A binder for this site has to cover a patch of hydrophobic side chains on β-strands while accommodating the lysines among them and an adjoining loop. The target is a bacterial TRAM domain-containing protein, and the binder is a helical minibinder of 88 residues. All structures and binding outcomes here are computed predictions, and none comes from an assay.

Target sequence: MPDKPQKVVYIKHSKQGLGSIPIGAEGDVLLFIKHPVTTKLLVNFHIYGKAIVPLSSVKRVEEEDV

Starting binder: SLRREIRVMENLIAVLQVLIRALEGAPGVEAEAERLINGEPALSGRTKRRMKAIIRRFLARPVSNRSLRRASEEFVEVALDFIAEIRQ

Structure prediction before any mutation:
């Protein structure tokens, strides 16, 4: 198990979200949720709140200069 | 079938989104979550009861990021157990 939370950036709107998370918002993944079509993520986007988004809506942030 | 499994998981996602609103202090979370569960014909009565029990336990305590994660894990486990049953 990773010792630190995975970081992601919101890169693409899904067609079904309750809140509005802006493109470029960073978040920490709290939970991976198995789904027959695509994995969903429960993500803490900090000031924008928590949201469940499909894996395709985020990109993993590597621990590098960006 | 795959359609039924998708409906189960989409219902779970919708319910979890309602539970997130509890962290924001929204009223009526229990009623809305139970309405979504009760209105999903893809779920068995037993699975509906298990899901509602999780909601009640989650809302019986002060809500937090940790308690939301734990409730979400329990929900996913119940849903996956049910999906495994309908695959047999």
């Amino acid at each position: 198990m990773p010792d630190k939370p995975q970081k992601v950036v919101y890169i693409k709107h899904s067609k079904q979200g309750l809140g509005s998370i802006p493109i470029g918002a960073e978040g920490d993944v709290l939970l991976f949720i198995k789904h027959p079509v695509t994995t969903k993520l429960l993500v803490n986007f900090h000031i924008y709140g928590k949201a469940i988004v499909p894996l395709s809506s985020v990109k993993r942030v590597e621990e590098e200069d960006v | 079938s795959l359609r039924r499994e998708i409906r189960v998981m989409e219902n779970l996602i919708a319910v979890l989104q309602v539970l997130i609103r509890a962290l924001e202090g929204a009223p009526g979370v229990e009623a809305e979550a139970e309405r979504l569960i009760n209105g999903e014909p893809a779920l068995s009565g037993r699975t509906k009861r298990r899901m509602k029990a999780i909601i009640r336990r989650f809302l019986a305590r002060p809500v937090s990021n940790r308690s939301l994660r734990r409730a979400s894990e329990e929900f996913v486990e119940v849903a996956l157990d049910f999906i495994a049953e309908i695959r047999q």

The target's strands present Leu30, Leu31, Ile33, Leu42 and Ile52 alongside Lys40 and Lys50, and its loop runs from Lys34 through His35 and Pro36 to Val37. Helix 1 of the binder stretches from that loop to Lys50, while helix 4 lies over the leucines and Ile33. Each step alters the current lead, the best design so far, which at first is the starting binder.

The first swap, L12Y in helix 1, is predicted to be strongly deleterious. The binder's Leu12 only grazes target Ile33, and with tyrosine there the binder cannot be placed reliably on the target. A light contact need not mean spare room, and the long, rigid phenol may simply not fit.

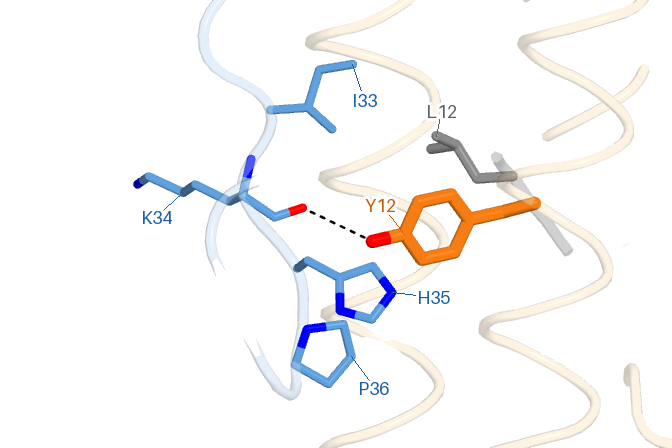
L12Y beside target Ile33, Lys34, His35 and Pro36, with the old side chain gray, the new one orange and target residues blue. Dashes in these pictures mark polar contacts in a single prediction; some don't hold up in repeat predictions, and the text doesn't count them.

With S72G in helix 4, computed binding goes up. Serine lightly touches target Leu31 and Leu42, whereas glycine brushes only Leu31, and binder Gln17 now reaches target Ile52. Glycine usually costs helix stability, but removing a hydroxyl from between leucines may let the surfaces settle closer. The swap is carried forward.

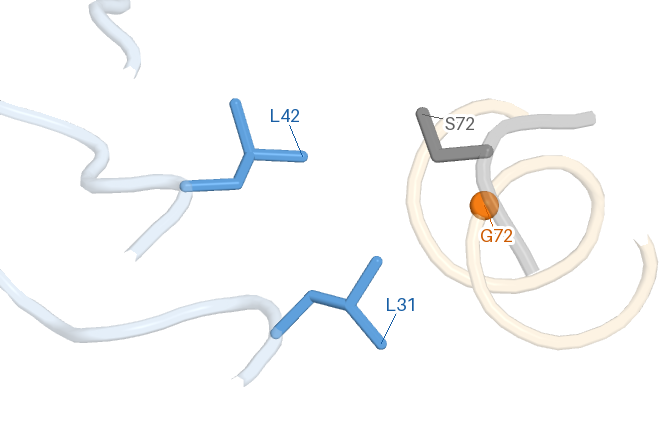
S72G with target Leu31 and Leu42.

I6L, in helix 1, gives a poorer predicted binder. Isoleucine rests on Pro36 and Val37 of the target loop, while leucine keeps only Val37. Binder Leu2 also leaves Pro36, and binder Glu10 loses its packing against target His35 and its salt bridge to Lys40. Since the side chains are isomers, the position of the branch probably affects how the helix sits on the loop.

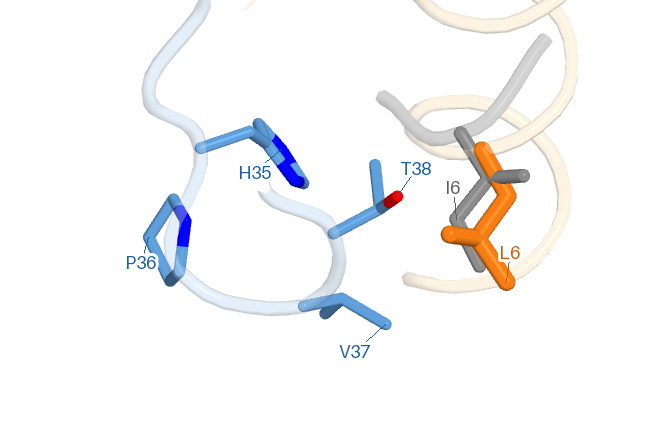
I6L against target His35, Pro36, Val37 and Thr38.

L80P scores far below the current lead. The leucine, in helix 4, lies against target Lys34, but proline makes no lasting contact and the binder shifts. Binder Ile6 and Met9 trade target Pro36 for other neighbours, and Glu10 loses its hydrogen bond to target His35. Proline lacks the amide hydrogen that a helix needs, so a distorted helix 4 is the likely cause.

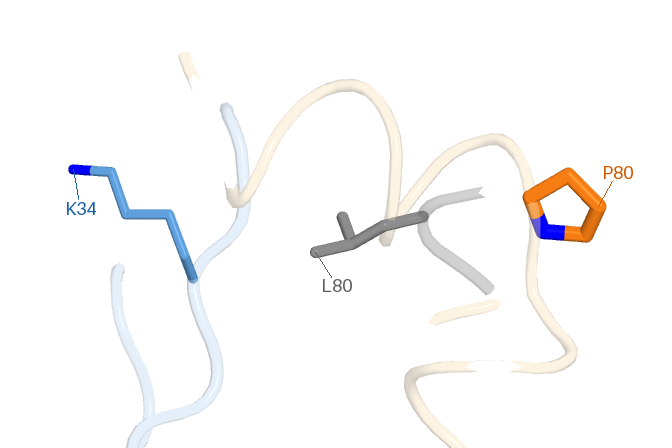
L80P next to target Lys34.

Further along helix 4, A84K is predicted to be neutral. Neither alanine nor lysine is in steady contact with the target, so the added charge apparently finds nothing there to pair with or repel. The current lead keeps its alanine.

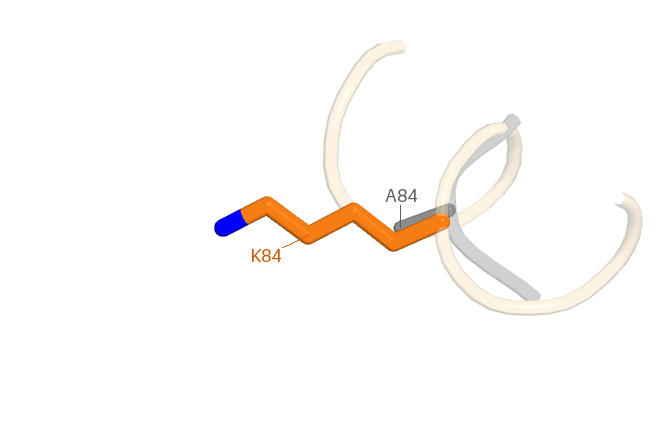
A84K, with no target residue near enough to draw.

Computed binding goes down sharply with L68Y. In the current lead this helix 4 leucine sits against target Leu42 and Lys50, and tyrosine retains only Leu42. Binder Asn65 loses both its hydrogen bond and its packing with Lys50, and Glu10 no longer leans on target His35. The larger ring plausibly disturbs the arrangement around the lysine.

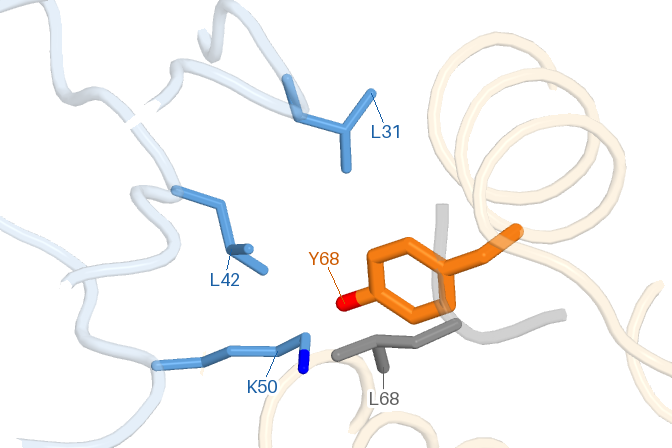
L68Y among target Leu31, Leu42 and Lys50.

R50K, in the binder's helix 3, scores level with the current lead and is not kept. Neither side chain engages the target, and the positive charge is conserved, so the interface presumably feels little difference.

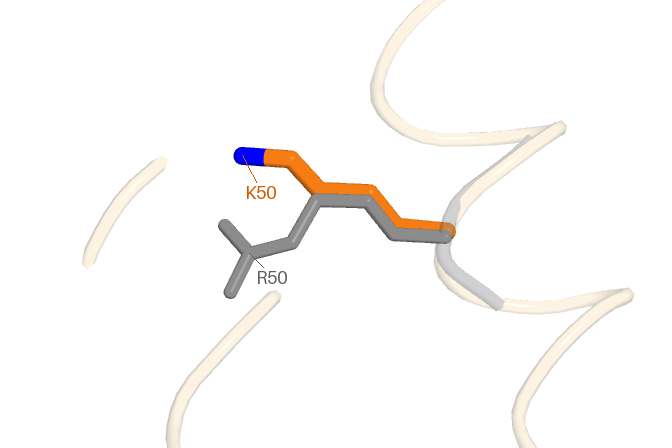
The binder's R50K, with no target residue within drawing distance.

L68V is predicted to be deleterious. Where leucine spans target Leu42 and Lys50, the shorter valine only just reaches Leu42, and it is also a poorer helix former. The penalty is milder than with tyrosine, but together the swaps suggest a space suited to leucine's length and shape.

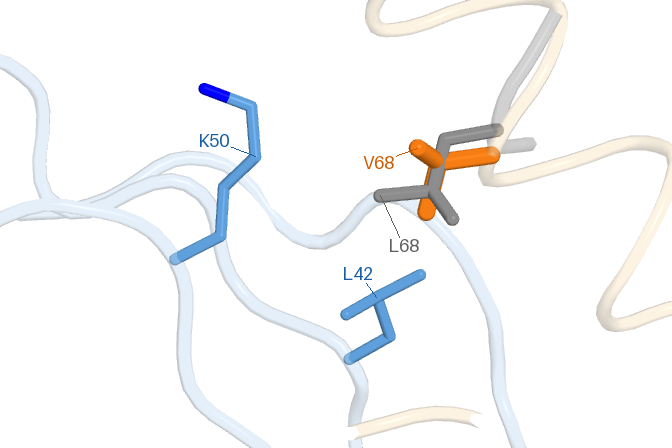
L68V facing target Leu42 and Lys50.

E10N in helix 1 leaves computed binding about where it is. Glutamate hydrogen-bonds to target His35, lies against it and forms a salt bridge with Lys40, while asparagine preserves only the hydrogen bond. The salt bridge may be worth little, as is common when water competes for the charges. Glutamate stays.

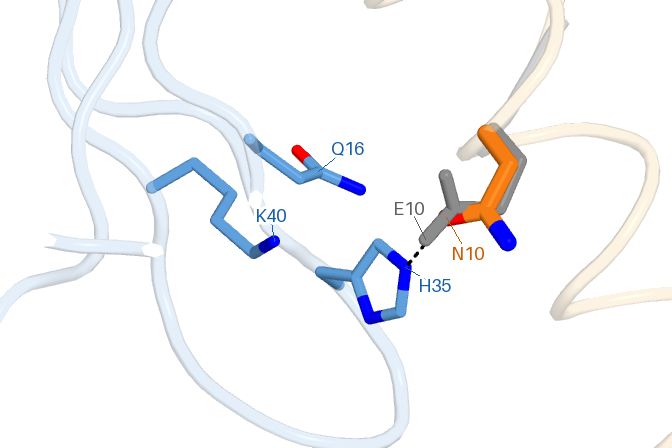
E10N with target Gln16, His35 and Lys40.

L16F makes a much poorer predicted binder. Leucine, midway along helix 1, contacts target Ile52, and phenylalanine touches Leu31 and Ile33 as well. The added contacts do not explain the drop, though a ring wedged into a tight space could touch more residues while fitting less well.

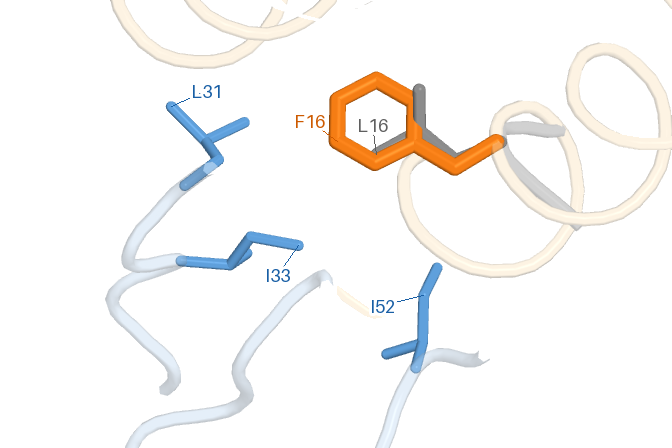
L16F over target Leu31, Ile33 and Ile52.

A helical turn further on, I20Q sends computed binding steeply down. Isoleucine covers target Leu42 and Lys50, and the glutamine variant has no dependable bound arrangement. Lysine's long hydrocarbon stem can serve as nonpolar surface, so an amide here would probably give up water without finding adequate partners.

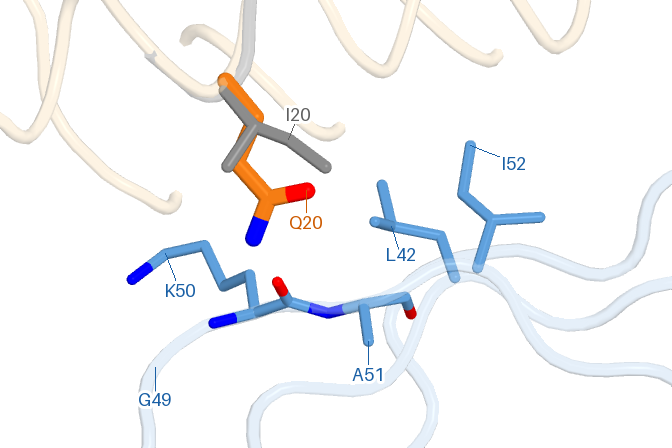
I20Q overlaid on the earlier design's pose, near target Leu42, Lys50 and Ile52.

L16W scores far below the current lead. In place of leucine's contact with target Ile52, there is no trustworthy pose to inspect. Tryptophan is bulkier than phenylalanine, which fits the idea of limited room at this position.

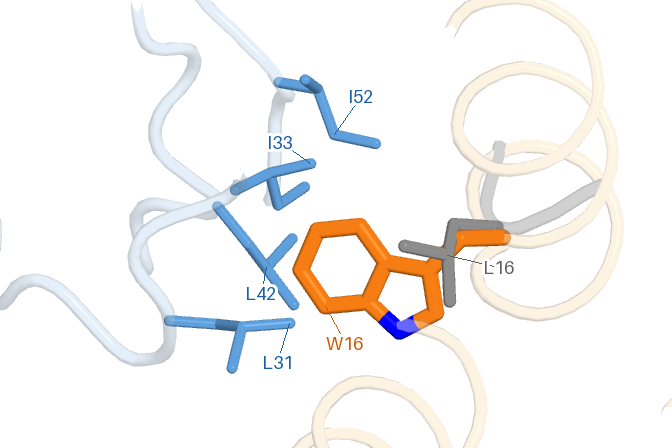
L16W superimposed on the earlier design's pose, with target Leu31, Ile33, Leu42 and Ile52.

At the same position, L16Y is predicted to be highly deleterious. The leucine that meets target Ile52 is gone, and the binder's placement becomes uncertain. Phenylalanine, tryptophan and tyrosine differ in polarity yet all fare badly, so aromatic bulk is the likeliest shared problem.

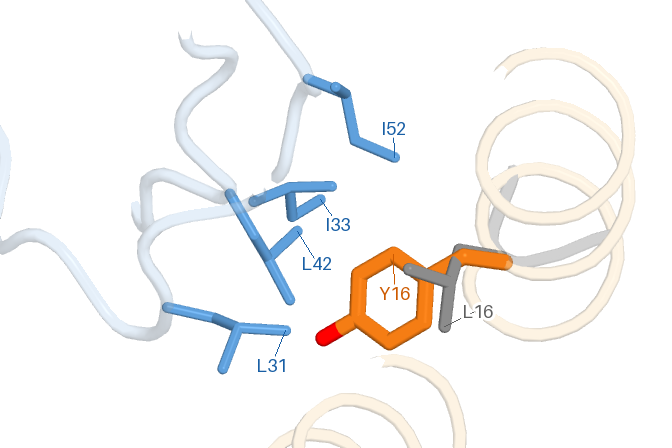
L16Y laid onto the earlier design's pose, with target Leu31, Ile33, Leu42 and Ile52.

I20N yields a far poorer predicted binder. Isoleucine's packing against target Leu42 and Lys50 gives way to a complex that cannot be modelled with confidence. Amides of different lengths have the same effect, which points to a need for hydrophobic character here.

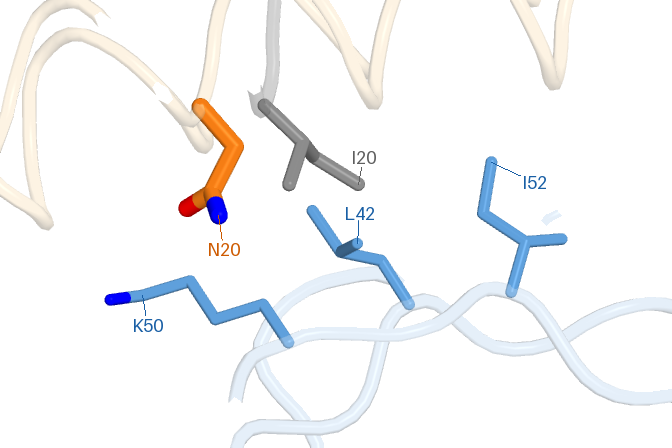
I20N near target Leu42, Lys50 and Ile52.

V76Q, in helix 4, is predicted to be beneficial. Valine simply rests on target Ile33. Glutamine keeps that contact and hydrogen-bonds to the backbone of target Phe32 and Lys34, where the strand runs into the loop. In helix 1, Ile6 gains contact with target His35 and Ile13 with Ile33, while Leu2, Glu10 and Gln17 lose packing against target Pro36, His35 and Ile52, respectively. The likely advantage is that glutamine's methylenes still cover nonpolar surface while its amide reaches main-chain partners. This variant becomes the current lead.

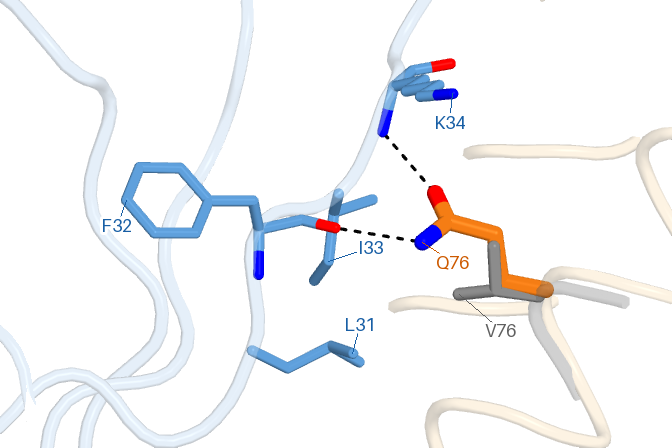
V76Q alongside target Leu31, Phe32, Ile33 and Lys34.

The next step combines L23T and F75L, and it scores above the current lead. In helix 1, Leu23 lies against target Lys50, and threonine holds that contact while adding a hydrogen bond. Position 75, in helix 4, has no stable target contact with either side chain. Elsewhere, binder Leu16 picks up target Ile33 as Leu12 releases it, Ile20 reaches target Ile52, and Asn65 meets target Leu30. The hydrogen bond is an appealing explanation, but Leu75 could also alter packing within the binder, so neither swap can be credited alone. Both are carried forward.

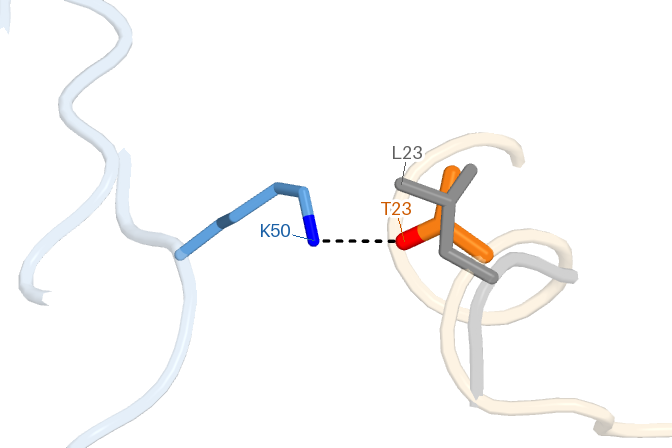
L23T beside target Lys50.

With R69H in helix 4, computed binding is essentially unchanged. Arginine hydrogen-bonds to the backbone of target Leu30. Histidine does too, and it also touches target Met1 and bonds to its backbone, while binder Glu73 comes off target Leu31. The gains and the loss may cancel, and arginine is retained.

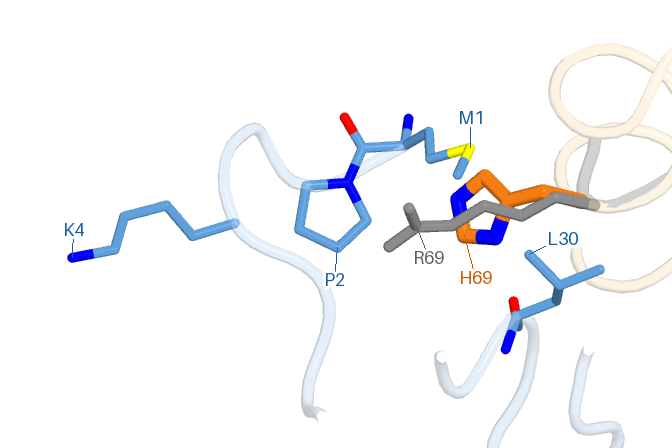
R69H with target Met1, Pro2, Lys4 and Leu30.

I6F is predicted to be neutral and is not adopted. Phenylalanine covers the same target residues as isoleucine, namely His35, Pro36 and Val37. This end of helix 1 seems to have room for a ring. Leucine, tried in an earlier lead, loses Pro36, so covering the loop may matter more than size.

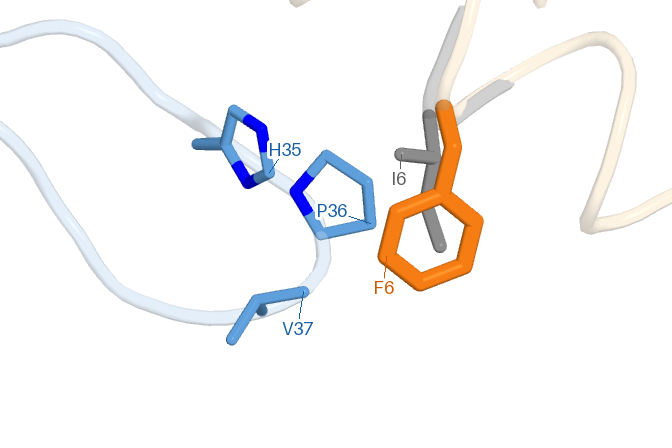
I6F against target His35, Pro36 and Val37.

M9I, also in helix 1, scores about the same as the current lead. Both side chains lie on target His35 and Pro36. Binder Glu10 loses its salt bridge to target Lys40, again suggesting that this ion pair contributes little. Methionine remains.

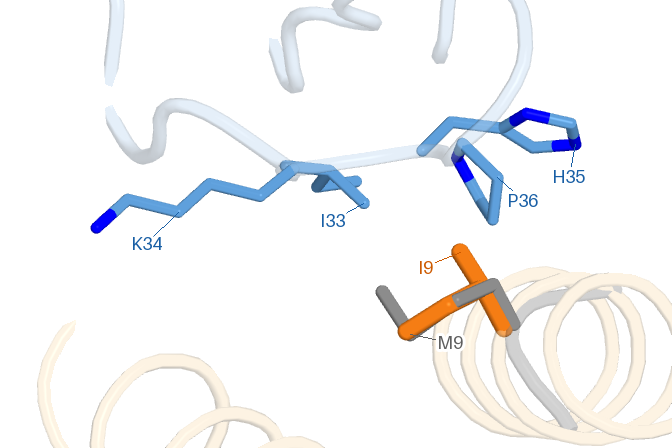
M9I near target Ile33, Lys34, His35 and Pro36.

The best design of the series carries L23T, S72G, F75L and V76Q. It is a far better predicted binder than the starting design, and its interface is modelled with confidence.

Final binder: SLRREIRVMENLIAVLQVLIRATEGAPGVEAEAERLINGEPALSGRTKRRMKAIIRRFLARPVSNRSLRRAGEELQEVALDFIAEIRQ

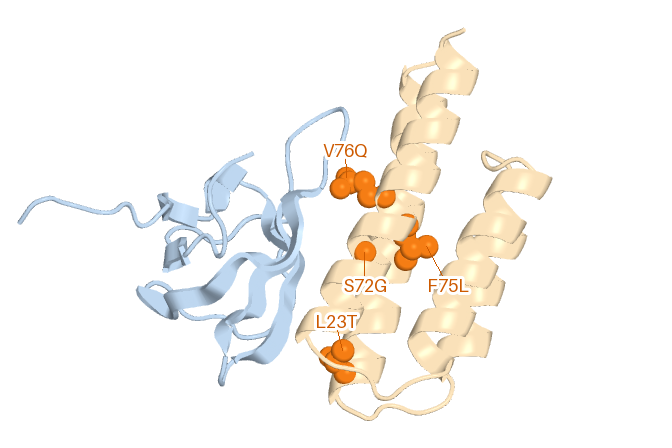
The whole final complex, with the target pale blue, the binder pale orange and the side chains that differ from the start as orange spheres.

Against this target, the predictions favor a closely fitted aliphatic centre. Binder Ile13, Leu16, Ile20 and Leu68 together cover target Ile33, Leu42, Ile52 and the neighbouring lysines, and glycine is preferred to serine at binder position 72, opposite target Leu31. At the loop, binder positions 6 and 9 are suited by hydrophobic side chains that stay on target Pro36, with some freedom of shape.

Around that centre, they favor polar groups with a definite partner. The clearest is glutamine at binder position 76, bonded to the target backbone at Phe32 and Lys34. Arginine or histidine at 69 bonds to the backbone of target Leu30, and glutamate or asparagine at 10 to target His35, with the salt bridge apparently dispensable. Binder Asn65 and Thr23 bond to target Lys50, although the threonine is assessed only together with Leu75.

The choices to avoid in the binder, as far as these predictions go, are aromatic rings at 16, tyrosine at 12 or 68, the shorter valine at 68, amides at 20, leucine at 6 and proline at 80 within helix 4.